Engineer: The surface in question belongs to the ribonuclease P protein component of Corynebacterium diphtheriae, and spans helices, strands and loops. The binder is a nanobody, numbered sequentially along its chain.

Target: MLPSQHKLSNSEQFRATIRKGKRAGRSTVVLHFYAEATAGNLATAGGPRFGLVVSKAVGNAVTRHRVSRQLRHVVIAMKDQFPASSHVVVRALPPAATASSEELRADVQAALDKLNRKR

Starting nanobody: QVQLVESGGGSVQAGGSLRLSCAASGKTDDIHVMGWFRQAPGKEREGVAALAFFNGKTYYADSVKGRFTVSLDNAKNTVYLQMNSLKPEDTALYYCAAFDLDYDDYDDDDDDMYWGQGTQVTVSA

The predicted pose of the binder on its target:
């Protein structure tokens, strides 16, 4: 379970991050990144906020719970690499069902690196 | 905006082979992952195999490893599933699915992939 200070809290935040955010994909995940830090408007104490999308495309309920747990650990371990005002959605793709935690982390890192080059 | 058309399904005896094809058309430039899923009667849909377009890496469910091979023909935007050493438990409706990077039809309760209509595979004992 994500700590409340690092959790997107409603469907509107999820949709806004996905729709308005920049995105980068790798084999196992797509990262959606949205931040309004350019005007110095740091609205959020406690750092970035994350959401996970682990749909039926990933597998059955057991598989989805496992992948969700793996991704929660990945994003919390990486939280300091994201701006404090950012909203981030990590969407699992079907290959995540058979990926190790190391593969998931590598893909999230690579997607973030791609997003940083786009900025 | 992506249309997927599966073909190649049919009936075969155990130990036989089939090759499924999934042709993608429409706005295909941003397709990121394509995969094969199956659903047997009374069971949930499960992932079978997937291929990431940007590096060609392939992924397989444990139940099909060593028997099934997914491949891509980039020139035709067509993904194949070669199914060898077929077993009766492989009997299912097989779906092709695609995710593109510009997918924006997200809903909290919906799948986030484009889906084909499915093609039936039946394996007799």
């Amino acid at each position: 379970m994500l700590p409340s200070q690092h959790k997107l809290s409603n469907s509107e935040q999820f949709r806004a991050t996905i729709r308005k955010g920049k995105r980068a994909g790798r084999s196992t995940v797509v990262l959606h990144f949205y931040a309004e830090a350019t005007a110095g408007n740091l609205a959020t104490a406690g750092g970035p906020r994350f959401g996970l999308v682990v749909s039926k495309a990933v597998g059955n309920a057991v598989t989805r719970h496992r992948v969700s747990r793996q991704l929660r650990h990945v994003v919390i371990a990486m939280k300091d690499q994201f701006p404090a005002s950012s909203h981030v959605v990590v969407r699992a793709l079907p290959p995540a069902a058979t990926a190790s935690s190391e593969e998931l982390r590598a893909d999230v890192q690579a997607a973030l690196d791609k997003l940083n080059r786009k900025r | 905006q992506v249309q997927l058309v599966e073909s190649g399904g049919g009936s075969v005896q155990a130990g036989g082979s089939l090759r499924l094809s999934c042709a993608a058309s429409g706005k295909t430039d941003d397709i990121h992952v394509m995969g094969w899923f199956r659903q047997a009667p009374g069971k949930e849909r499960e992932g079978v195999a997937a291929l990431a377009f940007f590096n060609g890496k392939t992924y397989y469910a444990d139940s099909v490893k060593g028997r099934f091979t997914v491949s891509l023909d980039n020139a035709k935007n067509t993904v194949y599933l070669q199914m060898n050493s077929l077993k009766p438990e492989d009997t299912a409706l097989y779906y092709c699915a695609a995710f593109d990077l510009d997918y924006d039809d997200y809903d909290d309760d919906d799948d986030d992939m484009y889906w084909g209509q499915g093609t039936q595979v039946t394996v007799s004992a």

Analyst: That surface mixes basic side chains with hydrophobic and small polar ones. All structures and binding outcomes here are computed estimates, and none has been measured.

Engineer: The starting design has no reliable pose, so its CDR3 residue Phe99 has no known partners. Would F99L disrupt predicted binding?

Analyst: Yes, predicted binding suffers. The mutant has no reliable pose either, so contacts cannot say why.

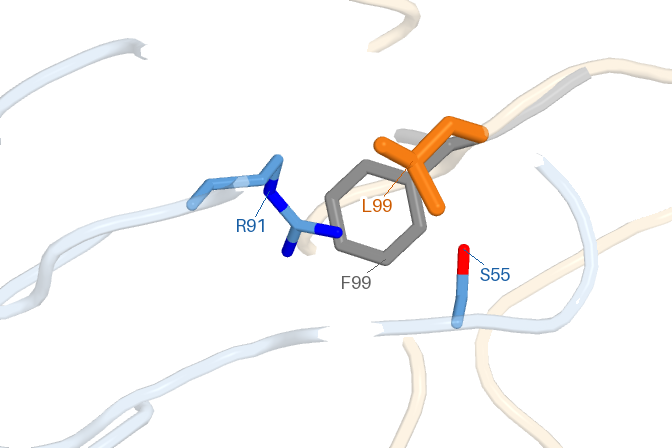
F99L near target Ser55 and Arg91, with the old side chain gray, the new one orange and target residues blue. Only one of the repeated predictions is pictured each time, with dashes for its possible hydrogen bonds; the discussion ignores those that don't recur across predictions.

Engineer: Asn55 in CDR2 also lacks known partners. In which direction does N55G push predicted binding?

Analyst: Downward. Glycine may loosen the loop, but there is no trustworthy pose to check.

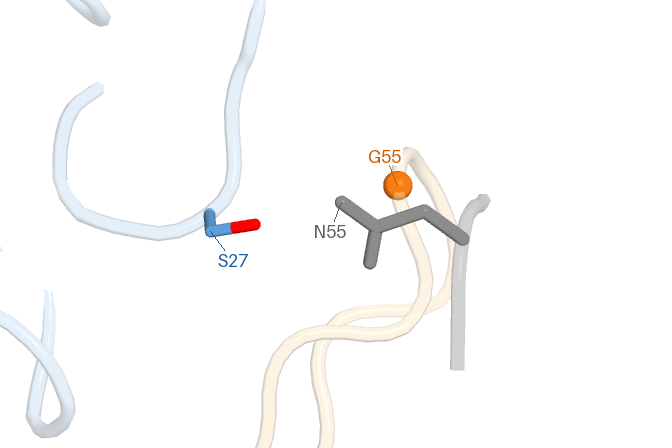
N55G near target Ser27.

Engineer: Does F54Q/L101W, at two equally unplaced positions in CDR2 and CDR3, weaken the modelled interaction?

Analyst: Yes, it weakens in the model. The pose stays uncertain, and neither change can be singled out.

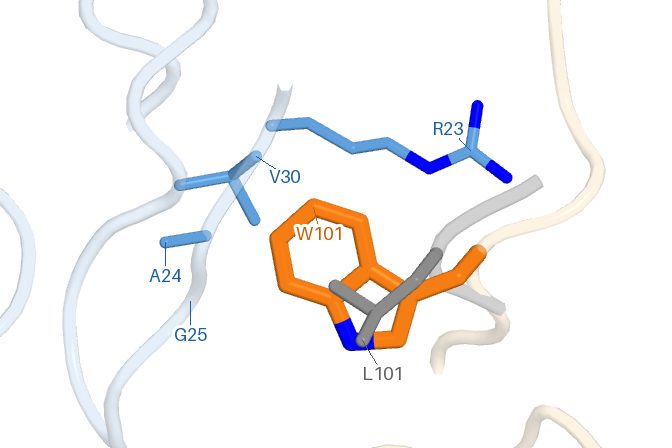
L101W near target Arg23, Gly25 and Val30.

Engineer: D102E/D108L replaces two CDR3 aspartates with no assigned contacts. Does it represent an improvement?

Analyst: Yes, a large predicted improvement, and it becomes the working design. A credible pose emerges, with Glu102 grazing the target's Arg23 and Leu108 resting against its Phe14. Longer reach or hydrophobic burial could be responsible.

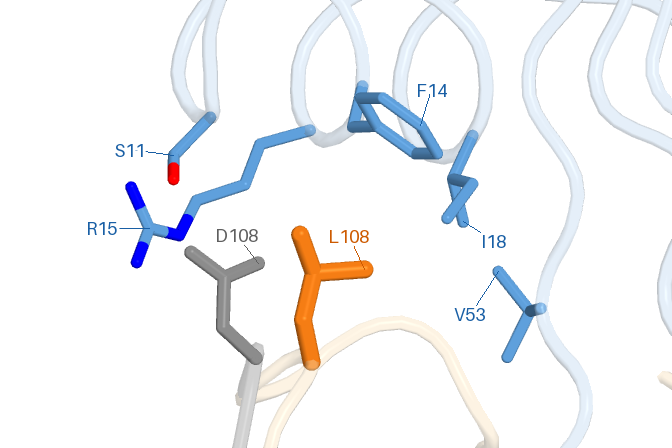
D108L near target Ser11, Phe14 and Ile18.

Engineer: Asn55 just brushes the target's Ser27, as Glu102 does its Arg23. Is N55H/E102L an improvement over the working design?

Analyst: No, it is predicted to be a big step backward, with no dependable pose. Losing an acid near arginine may matter, but so may the histidine.

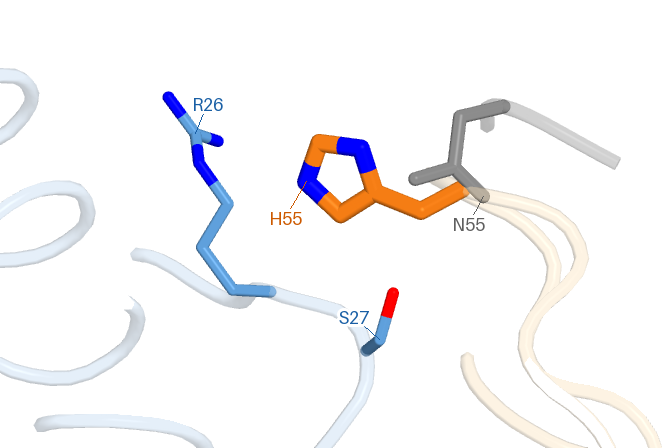
N55H near target Arg26 and Ser27.

Engineer: Would E102D alone, at that light contact with the target's Arg23, disrupt predicted binding?

Analyst: Yes, severely, and the pose becomes uncertain. Aspartate keeps the charge but is one carbon shorter, so reach probably matters. Leu108 cannot sustain the earlier gain without Glu102.

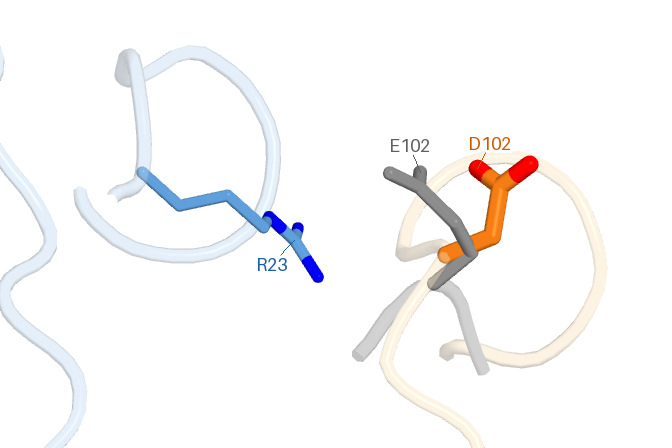
E102D near target Arg23, overlaid on the earlier pose.

Engineer: Tyr59 in CDR2 hydrogen-bonds to the target's Ser27 and lies against both it and Pro95. Which way does Y59N push predicted binding?

Analyst: Sharply downward, leaving no clear pose. Asparagine can hydrogen-bond, but probably cannot span both residues as the ring does.

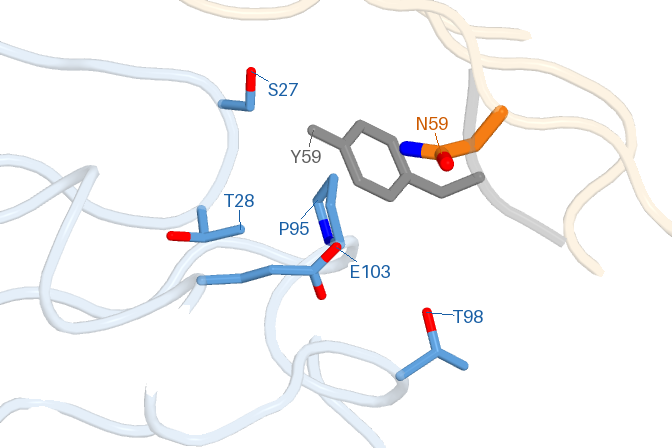
Y59N near target Ser27, Pro95 and Glu103.

Engineer: Phe54 leans on the target's loop at Arg26 and Ser27. Does F54N weaken the modelled interaction?

Analyst: Yes, greatly, and the model no longer settles on a pose. A broad ring likely covers this loop better than a small amide.

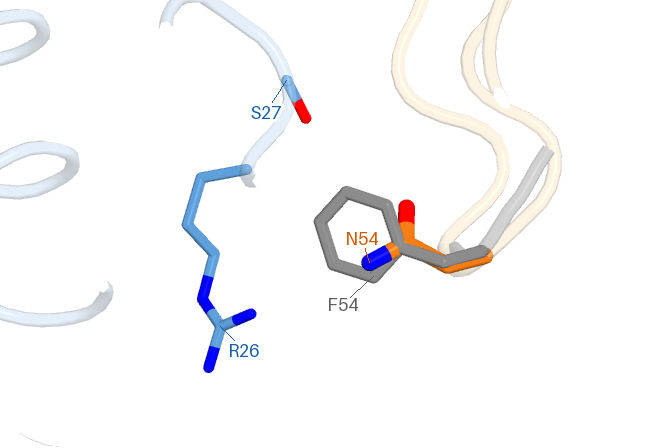
F54N near target Arg26 and Ser27, overlaid on the earlier pose.

Engineer: Phe99 now nestles against the target's Val30, Arg91 and Leu93. Does F99V represent an improvement?

Analyst: No, a large predicted regression, without a reliable pose. Valine is hydrophobic but probably too small to fill this patch.

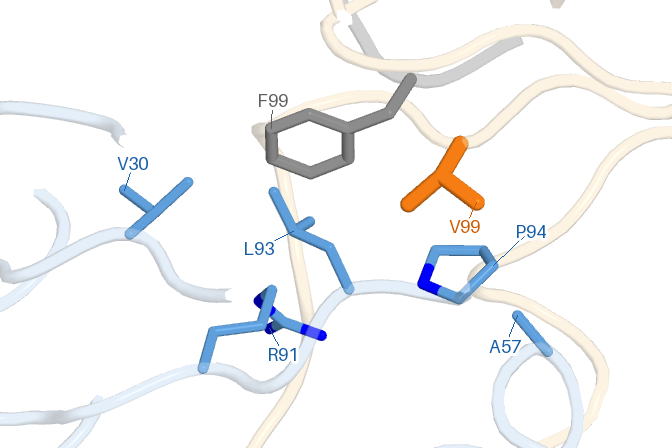
F99V near target Val30, Arg91 and Leu93.

Engineer: Leu101 touches the target's Val30 and Arg23, with a backbone hydrogen bond to the latter. Is L101I an improvement over the working design?

Analyst: No, predicted binding falls steeply and the pose is lost. The two are isomers, so shape seems decisive: branching next to the backbone may disturb the packing or the bond.

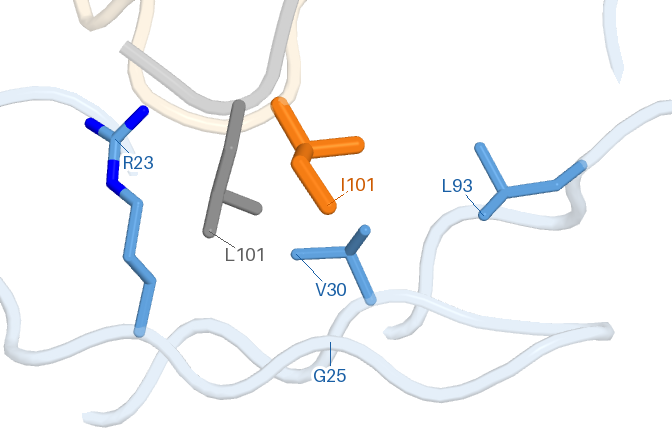
L101I near target Arg23 and Val30, overlaid on the earlier pose.

Engineer: Asp111 in CDR3 sits against the target's Lys56 and Ala57. Would D111N disrupt predicted binding?

Analyst: Yes, badly, and no firm pose remains. The size is similar, so the lost charge near lysine may be the cause, although Asp111 shows no salt bridge.

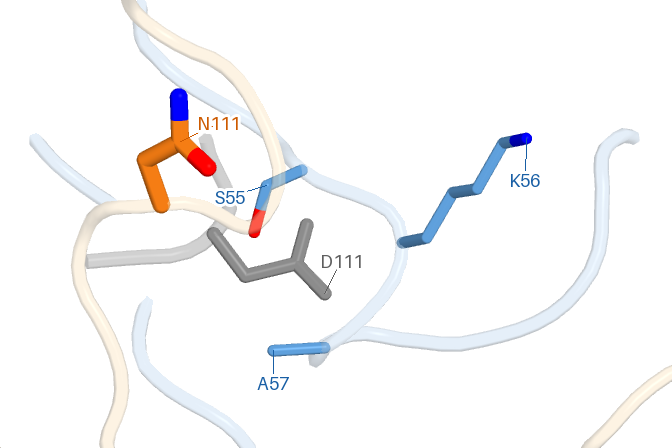
D111N near target Lys56 and Ala57, overlaid on the earlier pose.

Engineer: Ala52 in CDR2 touches the target's Ser27. In which direction does A52V push predicted binding?

Analyst: Strongly upward, so it joins the working design. Val52 still touches Ser27, while the binder's Val33 leaves the target's Pro95 and Tyr59 loses its hydrogen bond to Ser27. Valine may fit more snugly, but the contacts do not explain the gain.

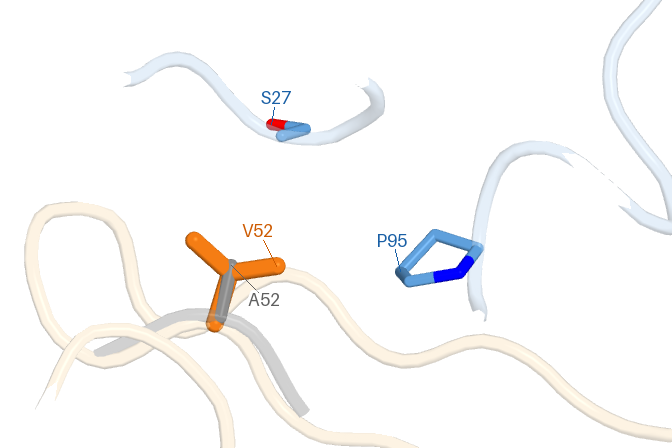
A52V near target Ser27 and Pro95.

Engineer: Val52 meets the target's Ser27, and Leu101 still holds its Val30 and Arg23. Does V52T/L101M weaken the modelled interaction?

Analyst: Yes, it is far weaker in the model, with no credible pose. Threonine adds polarity and methionine changes shape; either could be at fault.

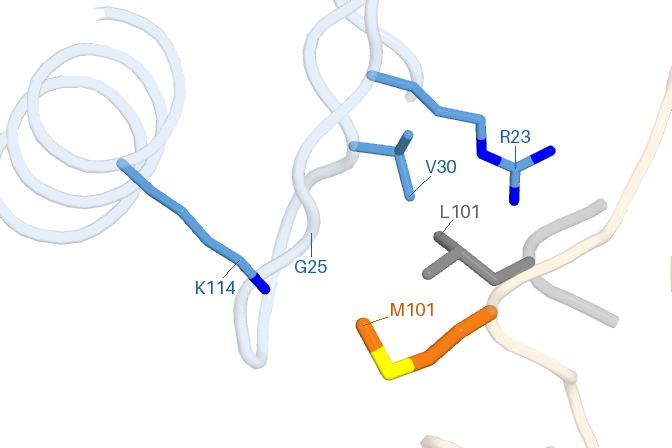
L101M near target Arg23, Gly25 and Val30.

Engineer: Leu108 rests on the target's Ser11 and Phe14. Does L108D, restoring the original residue, represent an improvement?

Analyst: Yes, a predicted improvement, and the working design takes it. Asp108 has no lasting target contact, but Tyr59 now meets the target's Glu103, Tyr103 lies on its Arg91, and Asp104 gains a backbone hydrogen bond to its Arg19. CDR3 may settle better without the leucine.

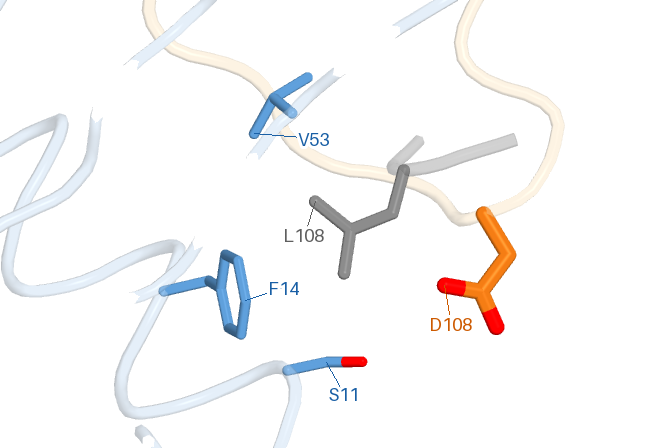
L108D near target Ser11, Phe14 and Val53.

Engineer: Tyr106 in CDR3 contacts the target's Ser11, Phe14 and Val53, with a backbone hydrogen bond to Arg15. Is Y106F an improvement over the working design?

Analyst: No, it is predicted to be on par, so tyrosine stays. Phe106 keeps that packing and adds the target's Arg15 and Ile18, though the hydrogen bond goes. The hydroxyl appears dispensable.

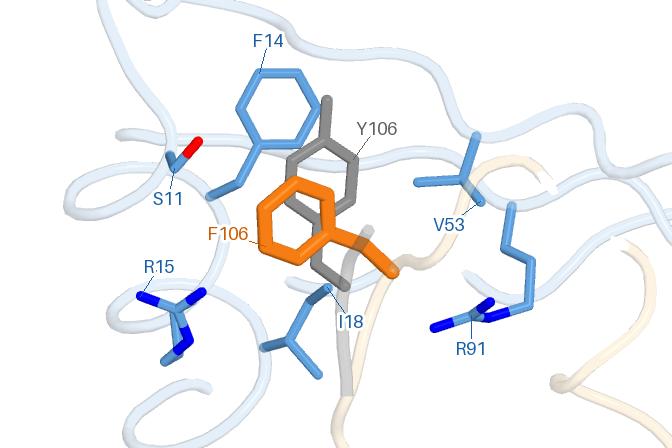
Y106F near target Phe14, Arg15, Ile18 and Val53.

Engineer: Lys57 in CDR2 skims the target's Ser27 and Glu103, while Asp104 lies against its Arg19 and makes that backbone bond. Would K57Y/D104T disrupt predicted binding?

Analyst: Yes, heavily, and the pose becomes unreliable. Each change removes a charge near an opposite one, so the blame cannot be assigned.

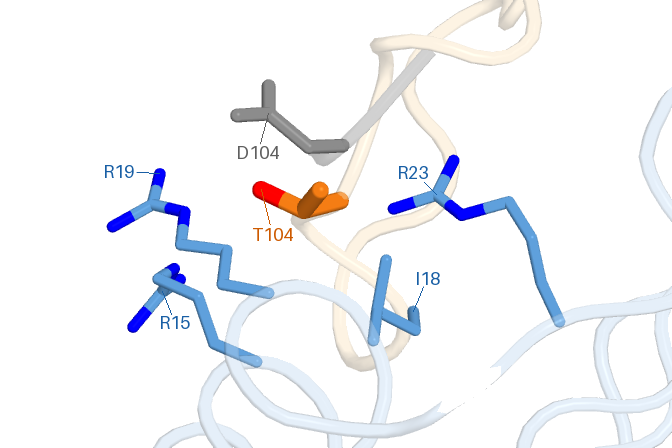
D104T near target Arg15, Arg19 and Arg23, overlaid on the earlier pose.

Engineer: Phe99 covers the target's Val30, Arg91 and Leu93, and Tyr106 its Ser11, Phe14 and Val53. Which way does F99L/Y106A push predicted binding?

Analyst: Far downward. Leu99 reaches only Leu93, and Ala106 only Phe14. The binder's Phe37 loses the target's Pro94 and Tyr59 loses its Glu103, which a new salt bridge from Asp104 to its Arg19 does not offset. Both smaller side chains probably leave gaps, though their shares are unknown.

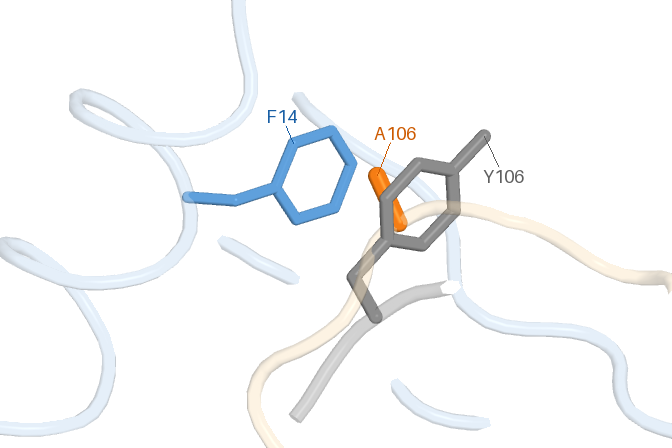
Y106A near target Phe14, with the old binder overlaid on the new pose.

Engineer: Which design comes out best overall?

Analyst: The starting nanobody with A52V/D102E, which has a confident modelled interface and far better predicted binding than the start.

Final nanobody: QVQLVESGGGSVQAGGSLRLSCAASGKTDDIHVMGWFRQAPGKEREGVAALVFFNGKTYYADSVKGRFTVSLDNAKNTVYLQMNSLKPEDTALYYCAAFDLEYDDYDDDDDDMYWGQGTQVTVSA

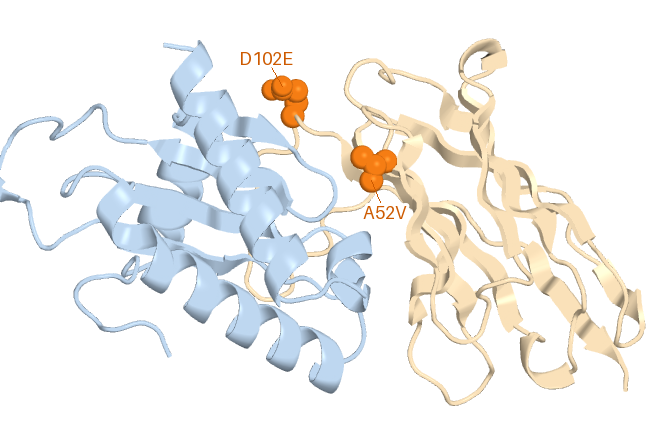
The final complex, with the target pale blue, the binder pale orange and side chains that differ from the start as orange spheres.

Engineer: What does this target want from a binder?

Analyst: The predictions favor aromatic rings on several patches: Phe99 on the target's Val30, Arg91 and Leu93, Phe54 on its Arg26, Tyr59 on its Ser27 and Pro95, and tyrosine or phenylalanine at binder position 106 on its Phe14 and Val53. They also favor close-fitting aliphatic residues, with Val52 at the target's Ser27 and Leu101 at its Val30.

An acidic CDR3 suits the basic surroundings. In the final model, binder residues 101 to 103 make backbone hydrogen bonds to the target's Arg23, while Asp105 and Asp112 form salt bridges with its Arg19 and Arg91, respectively, though neither aspartate is tested by a change. Glutamate is preferred at binder position 102, and aspartate at 108 and 111.

The predictions argue against shrinking the binder's rings, reshaping Leu101, shortening Glu102 or neutralizing Asp111. They also warn against keeping a hydrophobic residue merely because it touches the target, as Leu108 does.